Interviewer: The target is a helix-turn-helix transcriptional regulator from Sphingomonadaceae.

Target sequence: MIISQLLDAQPHLTTRECEILECVALGMSAKEIARHVSLAPRTVERYIENMRLKMHARNSAHMVACGVFYGVIHVPS

Starting antibody Fv: VH: QVQLVQSGAEVKKPGASVKVSCKAFGYTFTSHNIHWVRQAPGQGLEWVGWINPQVGVTKYAQKFQGRVTMTRDTSISTAYMELSRLRSDDTAVYYCARGTFLSGGRDLAVWGQGTMVTVSS VL: DIQMTQSPSSVSASVGDRVTIACRASQDVDKYVNWYQQRPGKAPQLLIYAANKLQSGVPSRFSGSGSGTDFTLTINSLQPEDFATYYCQQVDSYPLTFGGGTKLEIK

Predicted structure:
């Protein structure tokens, strides 16, 4: 049931959103992500919050799991 | 060396289907998306869609939705694209290409050699 | 869909020249434009990604610039092997659309 609900709402992420989500999946802090993608830390926090809402995720861990499930990011090997 | 090797040329009649294969070598097949891009003779490039071989999820350009199916067989590191209800303007070279690992897998750095599909009555 | 308008459609230039090819997106695509080279009878090859980043193995005479809607590919000191067709592609939002191509002919 939970997987079926996720399949009904494939998110439309921009490449910037995917880059930030990939960094979150690697366990990077907003400050680390900001340095990596050349944005202010507050801007990165805004991207993360907006992605979480767009993806209907309860927290960052859930958001990463959705990203992998929808196939918009890959699990690091 | 990273390489994508595609199946051979196909000649089809209108209304038929075609299934093109793309076998991956030299990397972990499930770690990168496989994109399909086509090019009609003398024309430019057109993105068809991608498959994420890790989870089997697909994304298609709207113009192909309902006619294209992308699949994979991870046991033989092979991606497939099937296009149904063929018409003459589907005549093109069909390329598979591997996306990058990061940036949503959207940068097409490795390409197959292409498969010519000719649709004629 | 985001349209990518590429100009010129063809250009003739001499070895050693500087050539600039333009690509305009119908809406803001951030820096997410790639450039490809396609030699006759061959698959495309990635030259530039993220507007200005050189793909591994690509000669430094190739460079890219731009963000938002306006992008350029520049070839400094044109070489005979640069005879090819060049495509831009936006990769910000699906579908990942290509420009119409620019055929570069060496005089």
């Amino acid at each position: 049931m939970i997987i079926s609900q996720l399949l009904d709402a494939q998110p439309h992420l921009t490449t910037r959103e995917c880059e930030i989500l990939e960094c979150v999946a690697l366990g990077m802090s907003a400050k680390e992500i900001a340095r990596h993608v050349s944005l202010a830390p507050r801007t990165v926090e805004r991207y993360i919050e907006n992605m979480r809402l767009k993806m209907h995720a309860r927290n960052s861990a859930h958001m990463v799991a959705c990203g992998v499930f929808y196939g918009v990011i890959h699990v690091p090997s | 060396q990273v390489q994508l090797v595609q199946s051979g040329a196909e000649v089809k009649k209108p209304g038929a289907s075609v299934k093109v294969s793309c076998k991956a070598f030299g990397y972990t097949f499930t770690s990168h998306n496989i994109h399909w891009v086509r090019q009609a003779p003398g024309q430019g490039l057109e993105w068809v869609g991608w498959i994420n071989p890790q989870v089997g999820v697909t994304k298609y350009a709207q113009k192909f939705q309902g006619r294209v199916t992308m699949t994979r067989d991870t046991s033989i590191s092979t991606a497939y694209m099937e296009l149904s209800r063929l018409r003459s303007d589907d005549t093109a070279v069909y390329y598979c290409a591997r996306g990058t690992f990061l940036s949503g897998g959207r940068d097409l750095a490795v390409w197959g050699q292409g498969t010519m599909v000719t649709v004629s009555s | 869909d985001i349209q990518m308008t590429q100009s010129p459609s063809s250009v003739s230039a001499s070895v050693g020249d500087r050539v600039t090819i333009a690509c305009r997106a119908s809406q803001d695509v951030d820096k997410y434009v790639n450039w490809y080279q396609q030699r006759p009878g061959k698959a495309p090859q990635l030259l530039i990604y993220a507007a200005n980043k050189l793909q591994s193995g690509v000669p430094s005479r190739f460079s890219g610039s731009g963000s938002g809607t306006d992008f350029t590919l520049t070839i400094n000191s044109l070489q005979p092997e640069d005879f090819a067709t060049y495509y831009c592609q936006q990769v910000d939002s699906y579908p990942l659309t290509f420009g119409g191509g620019t055929k570069l002919e060496i005089k």

Designer: Every structure and outcome here comes from computational prediction, with nothing measured in an experiment.

Interviewer: Numbering each chain sequentially, with H: for heavy, L: for light and no prefix for the target, what does H:R106->I + L:Y94->D do?

Designer: H:R106, in CDR-H3, hydrogen-bonds to T15 and the L13 backbone, while L:Y94, in CDR-L3, has no stable contact. Predicted binding is greatly reduced, and the antibody cannot be placed reliably. Isoleucine's side chain cannot make those bonds, a plausible cause, though the aspartate may contribute.

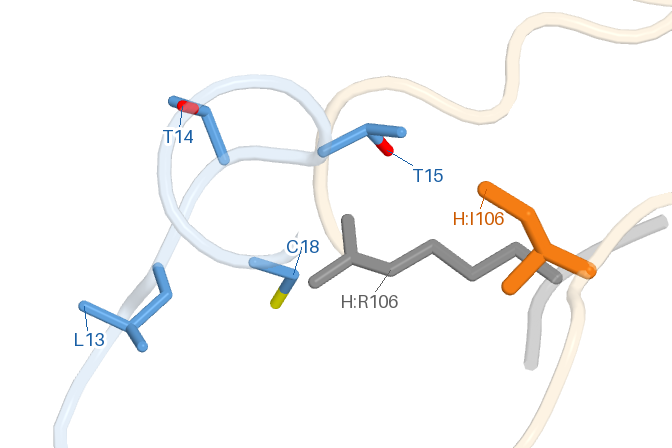
H:R106->I overlaid on the baseline pose, with the old side chain gray, the new one orange and target L13, T14, T15 and C18 blue. Dashes in these pictures mark polar contacts in a single prediction; only those that persist from model to model count as bonds in the text.

Interviewer: And H:Q54->S + H:R106->E?

Designer: Besides the arginine, this replaces a CDR-H2 glutamine that rests against V75 and bonds to its backbone. The variant is expected to be a much weaker binder, with no dependable pose. Glutamate reverses the charge and cannot donate hydrogen bonds as arginine does, which may explain part of the loss.

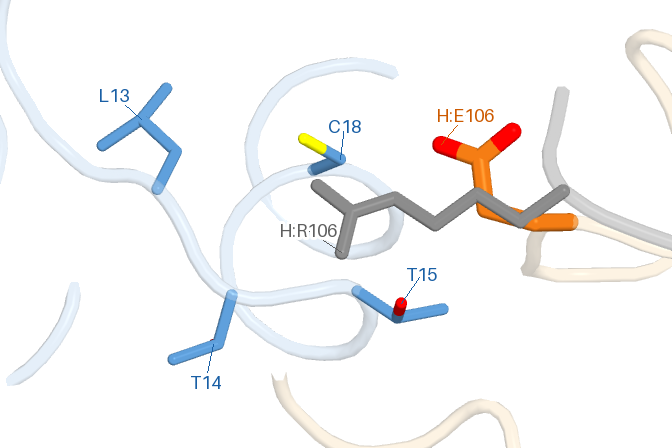
H:R106->E with target L13, T14, T15 and C18.

Interviewer: What about H:Q54->S + L:D30->G?

Designer: H:Q54 contacts V75, and L:D30, in CDR-L1, forms a salt bridge with R16. The pair is expected to hurt badly and leaves the pose uncertain. Glycine cannot form the bridge and serine may fall short of V75, but their effects are not separated.

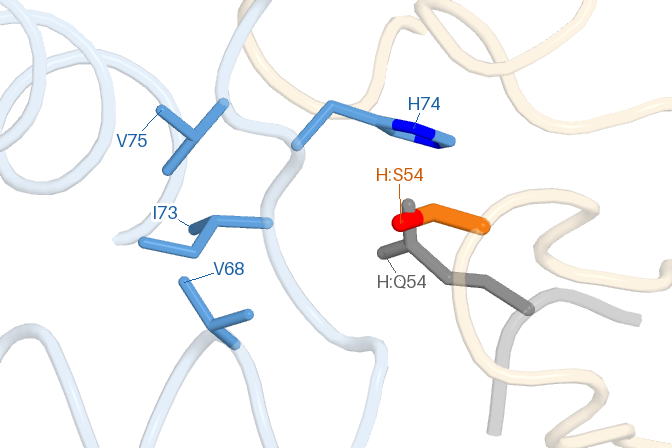
H:Q54->S with target V68, I73, H74 and V75.

Interviewer: How does H:L102->F + L:D92->N fare?

Designer: H:L102, in CDR-H3, lies against E22. L:D92, in CDR-L3, touches T14 and bonds to T15 backbone to backbone. Predicted binding is improved, and this becomes the baseline. Phenylalanine still meets E22, while asparagine keeps the backbone bond without the T14 contact. A broader packing surface could help, as could less negative charge facing a site that includes E19 and E22.

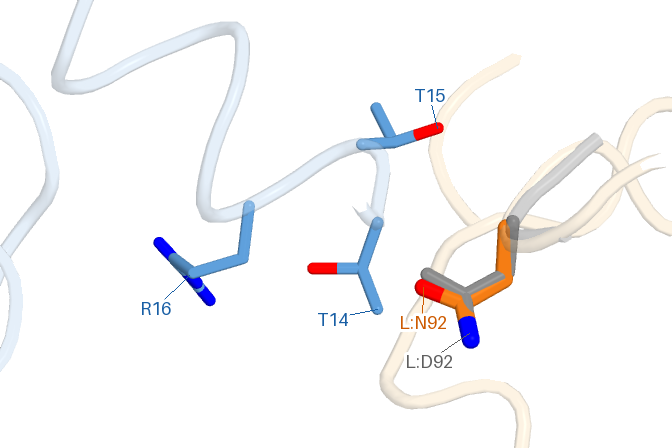
L:D92->N with target T14, T15 and R16.

Interviewer: What happens with H:H32->S + H:V57->F?

Designer: H:H32, in CDR-H1, grazes H74, and H:V57, in CDR-H2, sits against Y70. The edits are expected to hurt. Serine still grazes H74, and phenylalanine reaches L7 and F69 as well as Y70. Since the packing actually widens, the contacts do not explain the loss.

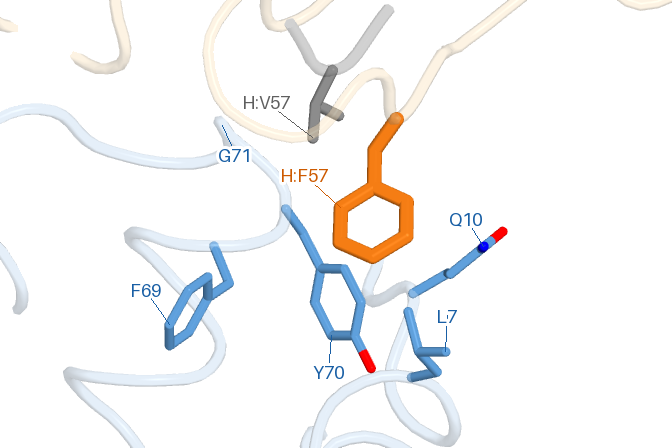
H:V57->F with target L7, Q10, F69, Y70 and G71.

Interviewer: And L:Y32->K + L:Y94->N?

Designer: L:Y32, in CDR-L1, nestles against T15, R16 and E19, hydrogen-bonding to R16 and E19. L:Y94 only brushes H12. Predicted binding is sharply reduced, and no trustworthy pose emerges. Losing the ring and bringing a positive charge near R16 is a likely cost, although the asparagine may matter too.

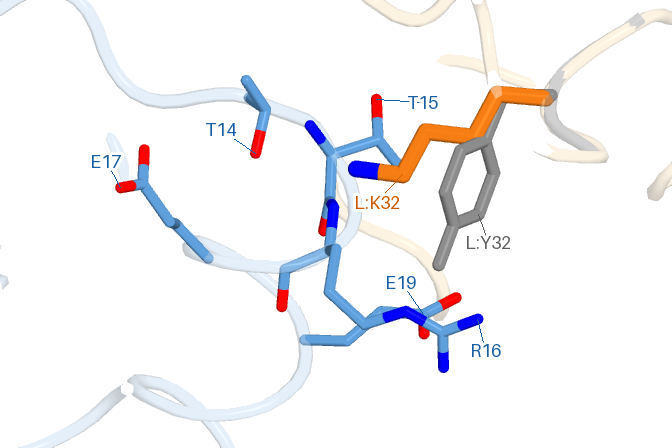
L:Y32->K overlaid on the baseline pose, with target T14, T15, R16, E17 and E19.

Interviewer: What of H:R106->Y + L:Y32->L?

Designer: Both original residues touch T15, with the arginine also bonding to L13 and the tyrosine to R16 and E19. This is expected to be a far weaker binder. Its placement is too uncertain to read contacts from, but the edits probably disrupt hydrogen bonding on both sides of T15.

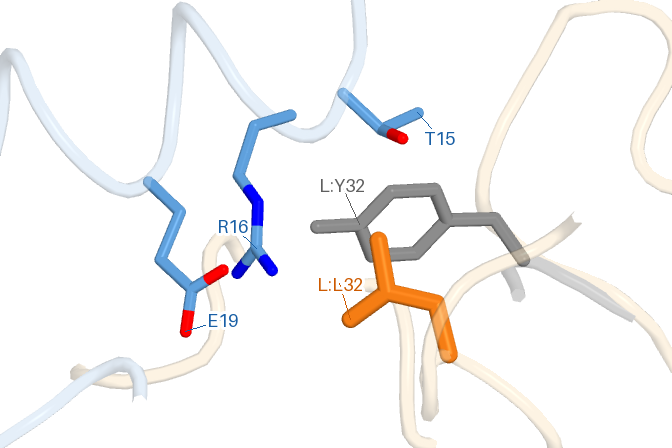
L:Y32->L with target T15, R16 and E19.

Interviewer: How about H:Q54->L + L:Y32->Q?

Designer: H:Q54 bonds to the V75 backbone, and L:Y32 spans T15, R16 and E19. Predicted binding is reduced. Leucine merely skims V75, and the new glutamine keeps only the T15 packing. Elsewhere, H:F101 gains contact with V75, and L:K31 no longer sits near the like-charged R16. The lost hydrogen bonds and ring packing seem to outweigh those gains.

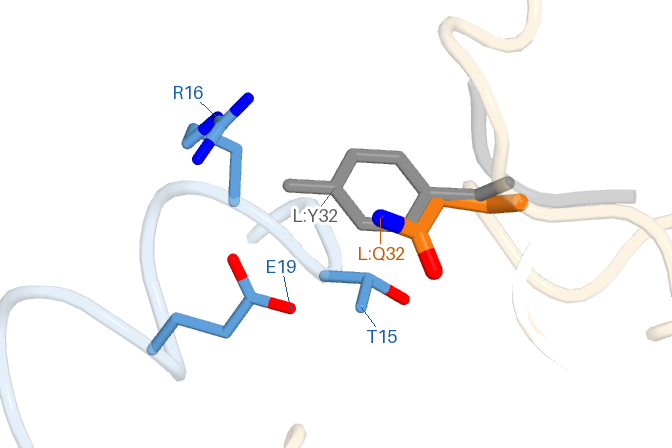
L:Y32->Q with target T15, R16 and E19.

Interviewer: What does H:T28->Q + H:R106->W do?

Designer: H:T28, in CDR-H1, hardly reaches S77, whereas H:R106 holds L13 and T15. The combination is expected to hurt severely, with no reliable pose. A rigid indole probably substitutes poorly for flexible arginine, though this pair alone cannot assign the blame.

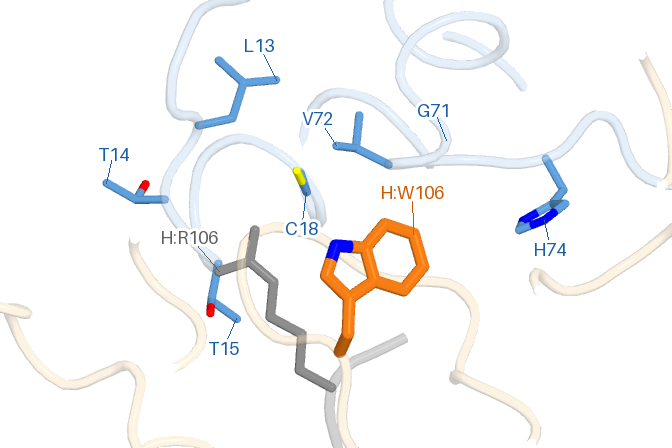
H:R106->W with target L13, T14, T15, C18, G71, V72 and H74.

Interviewer: And L:Y94->L by itself?

Designer: The tyrosine has just a glancing contact with H12. The variant is expected to be a stronger binder and becomes the baseline. Leucine makes no consistent contact with the target, so the gain belongs to this edit but the contacts do not explain it.

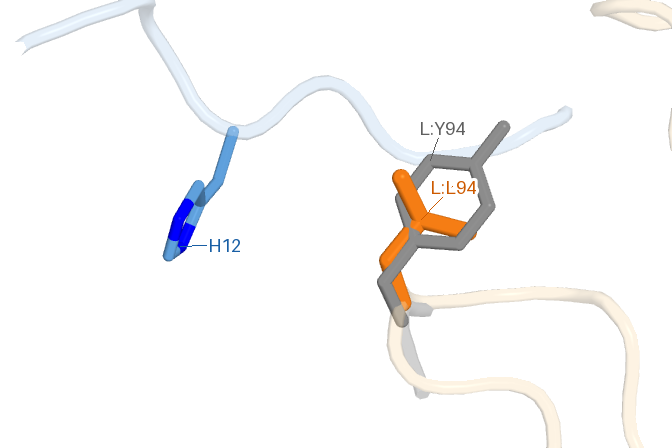
L:Y94->L with target H12.

Interviewer: What comes of H:T100->D + L:N92->D?

Designer: H:T100, in CDR-H3, has no lasting contact, and L:N92 bonds to T15 through its backbone. Predicted binding is reduced. H:D100 finds no partner, while L:D92 regains T14 and adds bonding to the T15 backbone. Meanwhile, H:F101 loses its packing with H74, and H:S103 with E19. Extra negative charge may suit this partly acidic site poorly, or CDR-H3 may shift.

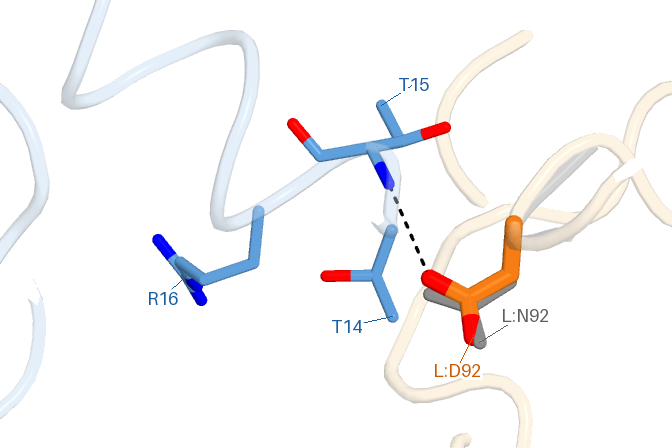
L:N92->D with target T14, T15 and R16.

Interviewer: And H:S103->T + L:N92->D?

Designer: H:S103, in CDR-H3, touches and hydrogen-bonds to E19, and its backbone bonds to E22. L:N92 holds T15. These edits are expected to hurt greatly. Threonine keeps only the E22 bond, while aspartate keeps T15 and touches T14. Threonine's extra methyl may turn its hydroxyl away from E19, but the aspartate could share responsibility.

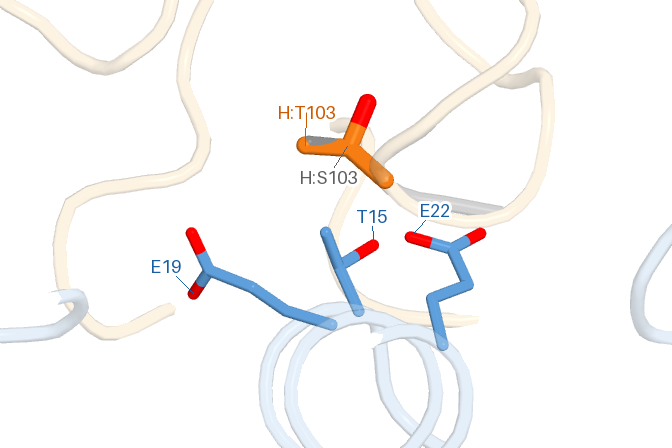
H:S103->T with target T15, E19 and E22.

Interviewer: How does H:W50->R + H:D107->N fare?

Designer: Neither H:W50, in CDR-H2, nor H:D107, in CDR-H3, touches the target consistently. The pair is expected to help, and both edits enter the baseline. Arginine lightly brushes Q10 and G71, asparagine still has no regular partner, and H:Q54 gains packing against V75. Both edits make the antibody more positive, which may complement the target's glutamates, but neither can be credited alone.

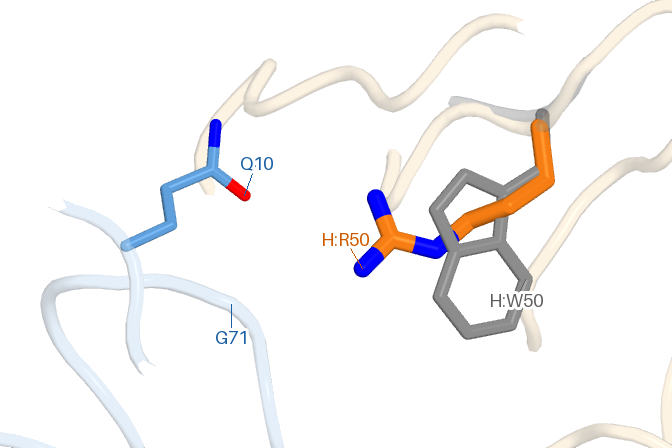
H:W50->R with target Q10 and G71.

Interviewer: What about H:H32->D + H:R106->Q?

Designer: The histidine grazes H74, and the arginine bonds to L13 and T15. Predicted binding is greatly reduced. Aspartate still grazes H74, but glutamine only skims T15. The bond from H:S31 to S77 disappears, as does H:S103's packing with E19. Glutamine is probably too short to replace arginine, and the more negative overall charge may add to the cost.

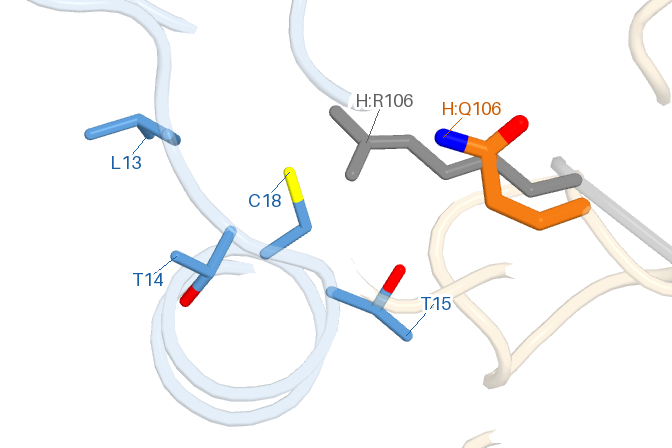
H:R106->Q with target L13, T14, T15 and C18.

Interviewer: And H:Q54->N alone?

Designer: The glutamine lies against H74 and V75 and bonds to the V75 backbone. Predicted binding is essentially unchanged, so the baseline keeps glutamine. The shorter asparagine loses those contacts, H:N52 lets go of H74, and H:S31 trades its S77 bond for a backbone bond to H74. The glutamine's contacts therefore seem dispensable, or the new bond compensates.

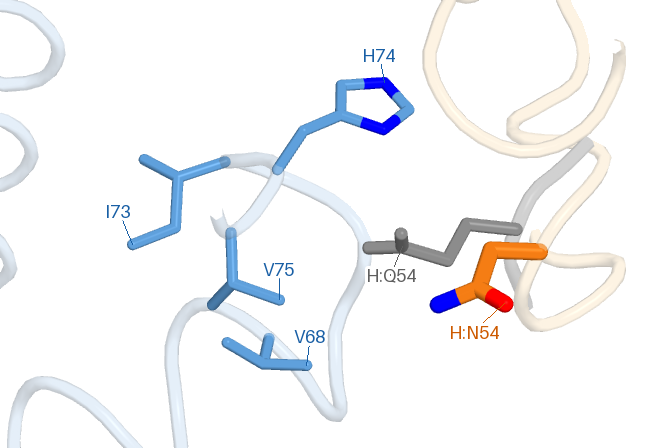
H:Q54->N with target V68, I73, H74 and V75.

Interviewer: What does H:R106->W do on its own?

Designer: It replaces the arginine that bonds to T15 and the L13 backbone, and the result is expected to be a much weaker binder. Tryptophan touches and bonds to T15 but misses L13. H:S31 also loses S77, and H:F102 loses L26. This isolates the position and suggests that holding T15 is insufficient without arginine's charge or its reach to L13.

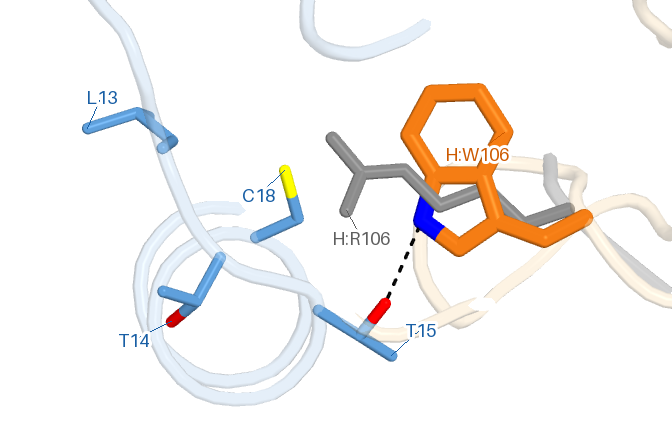
H:R106->W with target L13, T14, T15 and C18.

Interviewer: Which design is best overall?

Designer: The one carrying H:W50->R + H:L102->F + H:D107->N + L:D92->N + L:Y94->L. It has a confidently modelled interface and is expected to be a far stronger binder than the start.

Final sequence: VH: QVQLVQSGAEVKKPGASVKVSCKAFGYTFTSHNIHWVRQAPGQGLEWVGRINPQVGVTKYAQKFQGRVTMTRDTSISTAYMELSRLRSDDTAVYYCARGTFFSGGRNLAVWGQGTMVTVSS VL: DIQMTQSPSSVSASVGDRVTIACRASQDVDKYVNWYQQRPGKAPQLLIYAANKLQSGVPSRFSGSGSGTDFTLTINSLQPEDFATYYCQQVNSLPLTFGGGTKLEIK

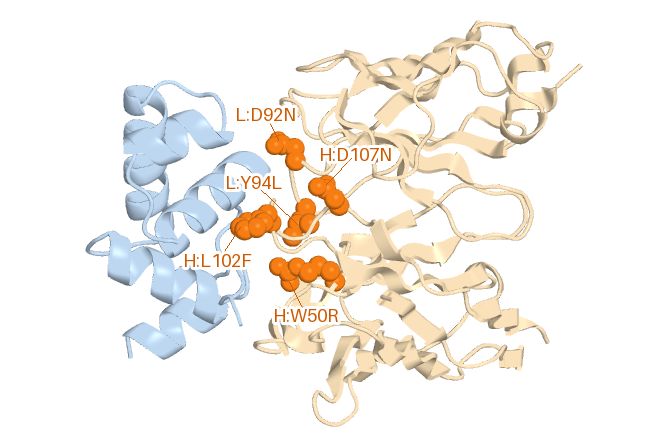
The final complex, with the target pale blue, the binder pale orange and side chains that differ from the start as orange spheres.

Interviewer: What does this target want from a binder?

Designer: The predictions favor a hydrogen-bond network along L13 to E22. The clearest requirement is arginine at H:106, reaching L13 and T15. Paired edits also support tyrosine at L:32 against R16 and E19, a small serine at H:103 for E19, and aspartate at L:30 opposite R16. On the target's C-terminal loop, H:N33 and H:N52 bond to H74 and H:F101 rests against H74 and P76, though no variant tests them. Nearby, H:54 tolerates a shorter amide.

Around that network, the predictions favor leucine at L:94, phenylalanine at H:102 together with neutral asparagine at L:92, and arginine at H:50 together with asparagine at H:107. They argue against replacing H:R106 or L:Y32, and against assuming that more packing is better. They also disfavor added acidic residues: every variant introducing one has reduced predicted binding, although each carries another edit too.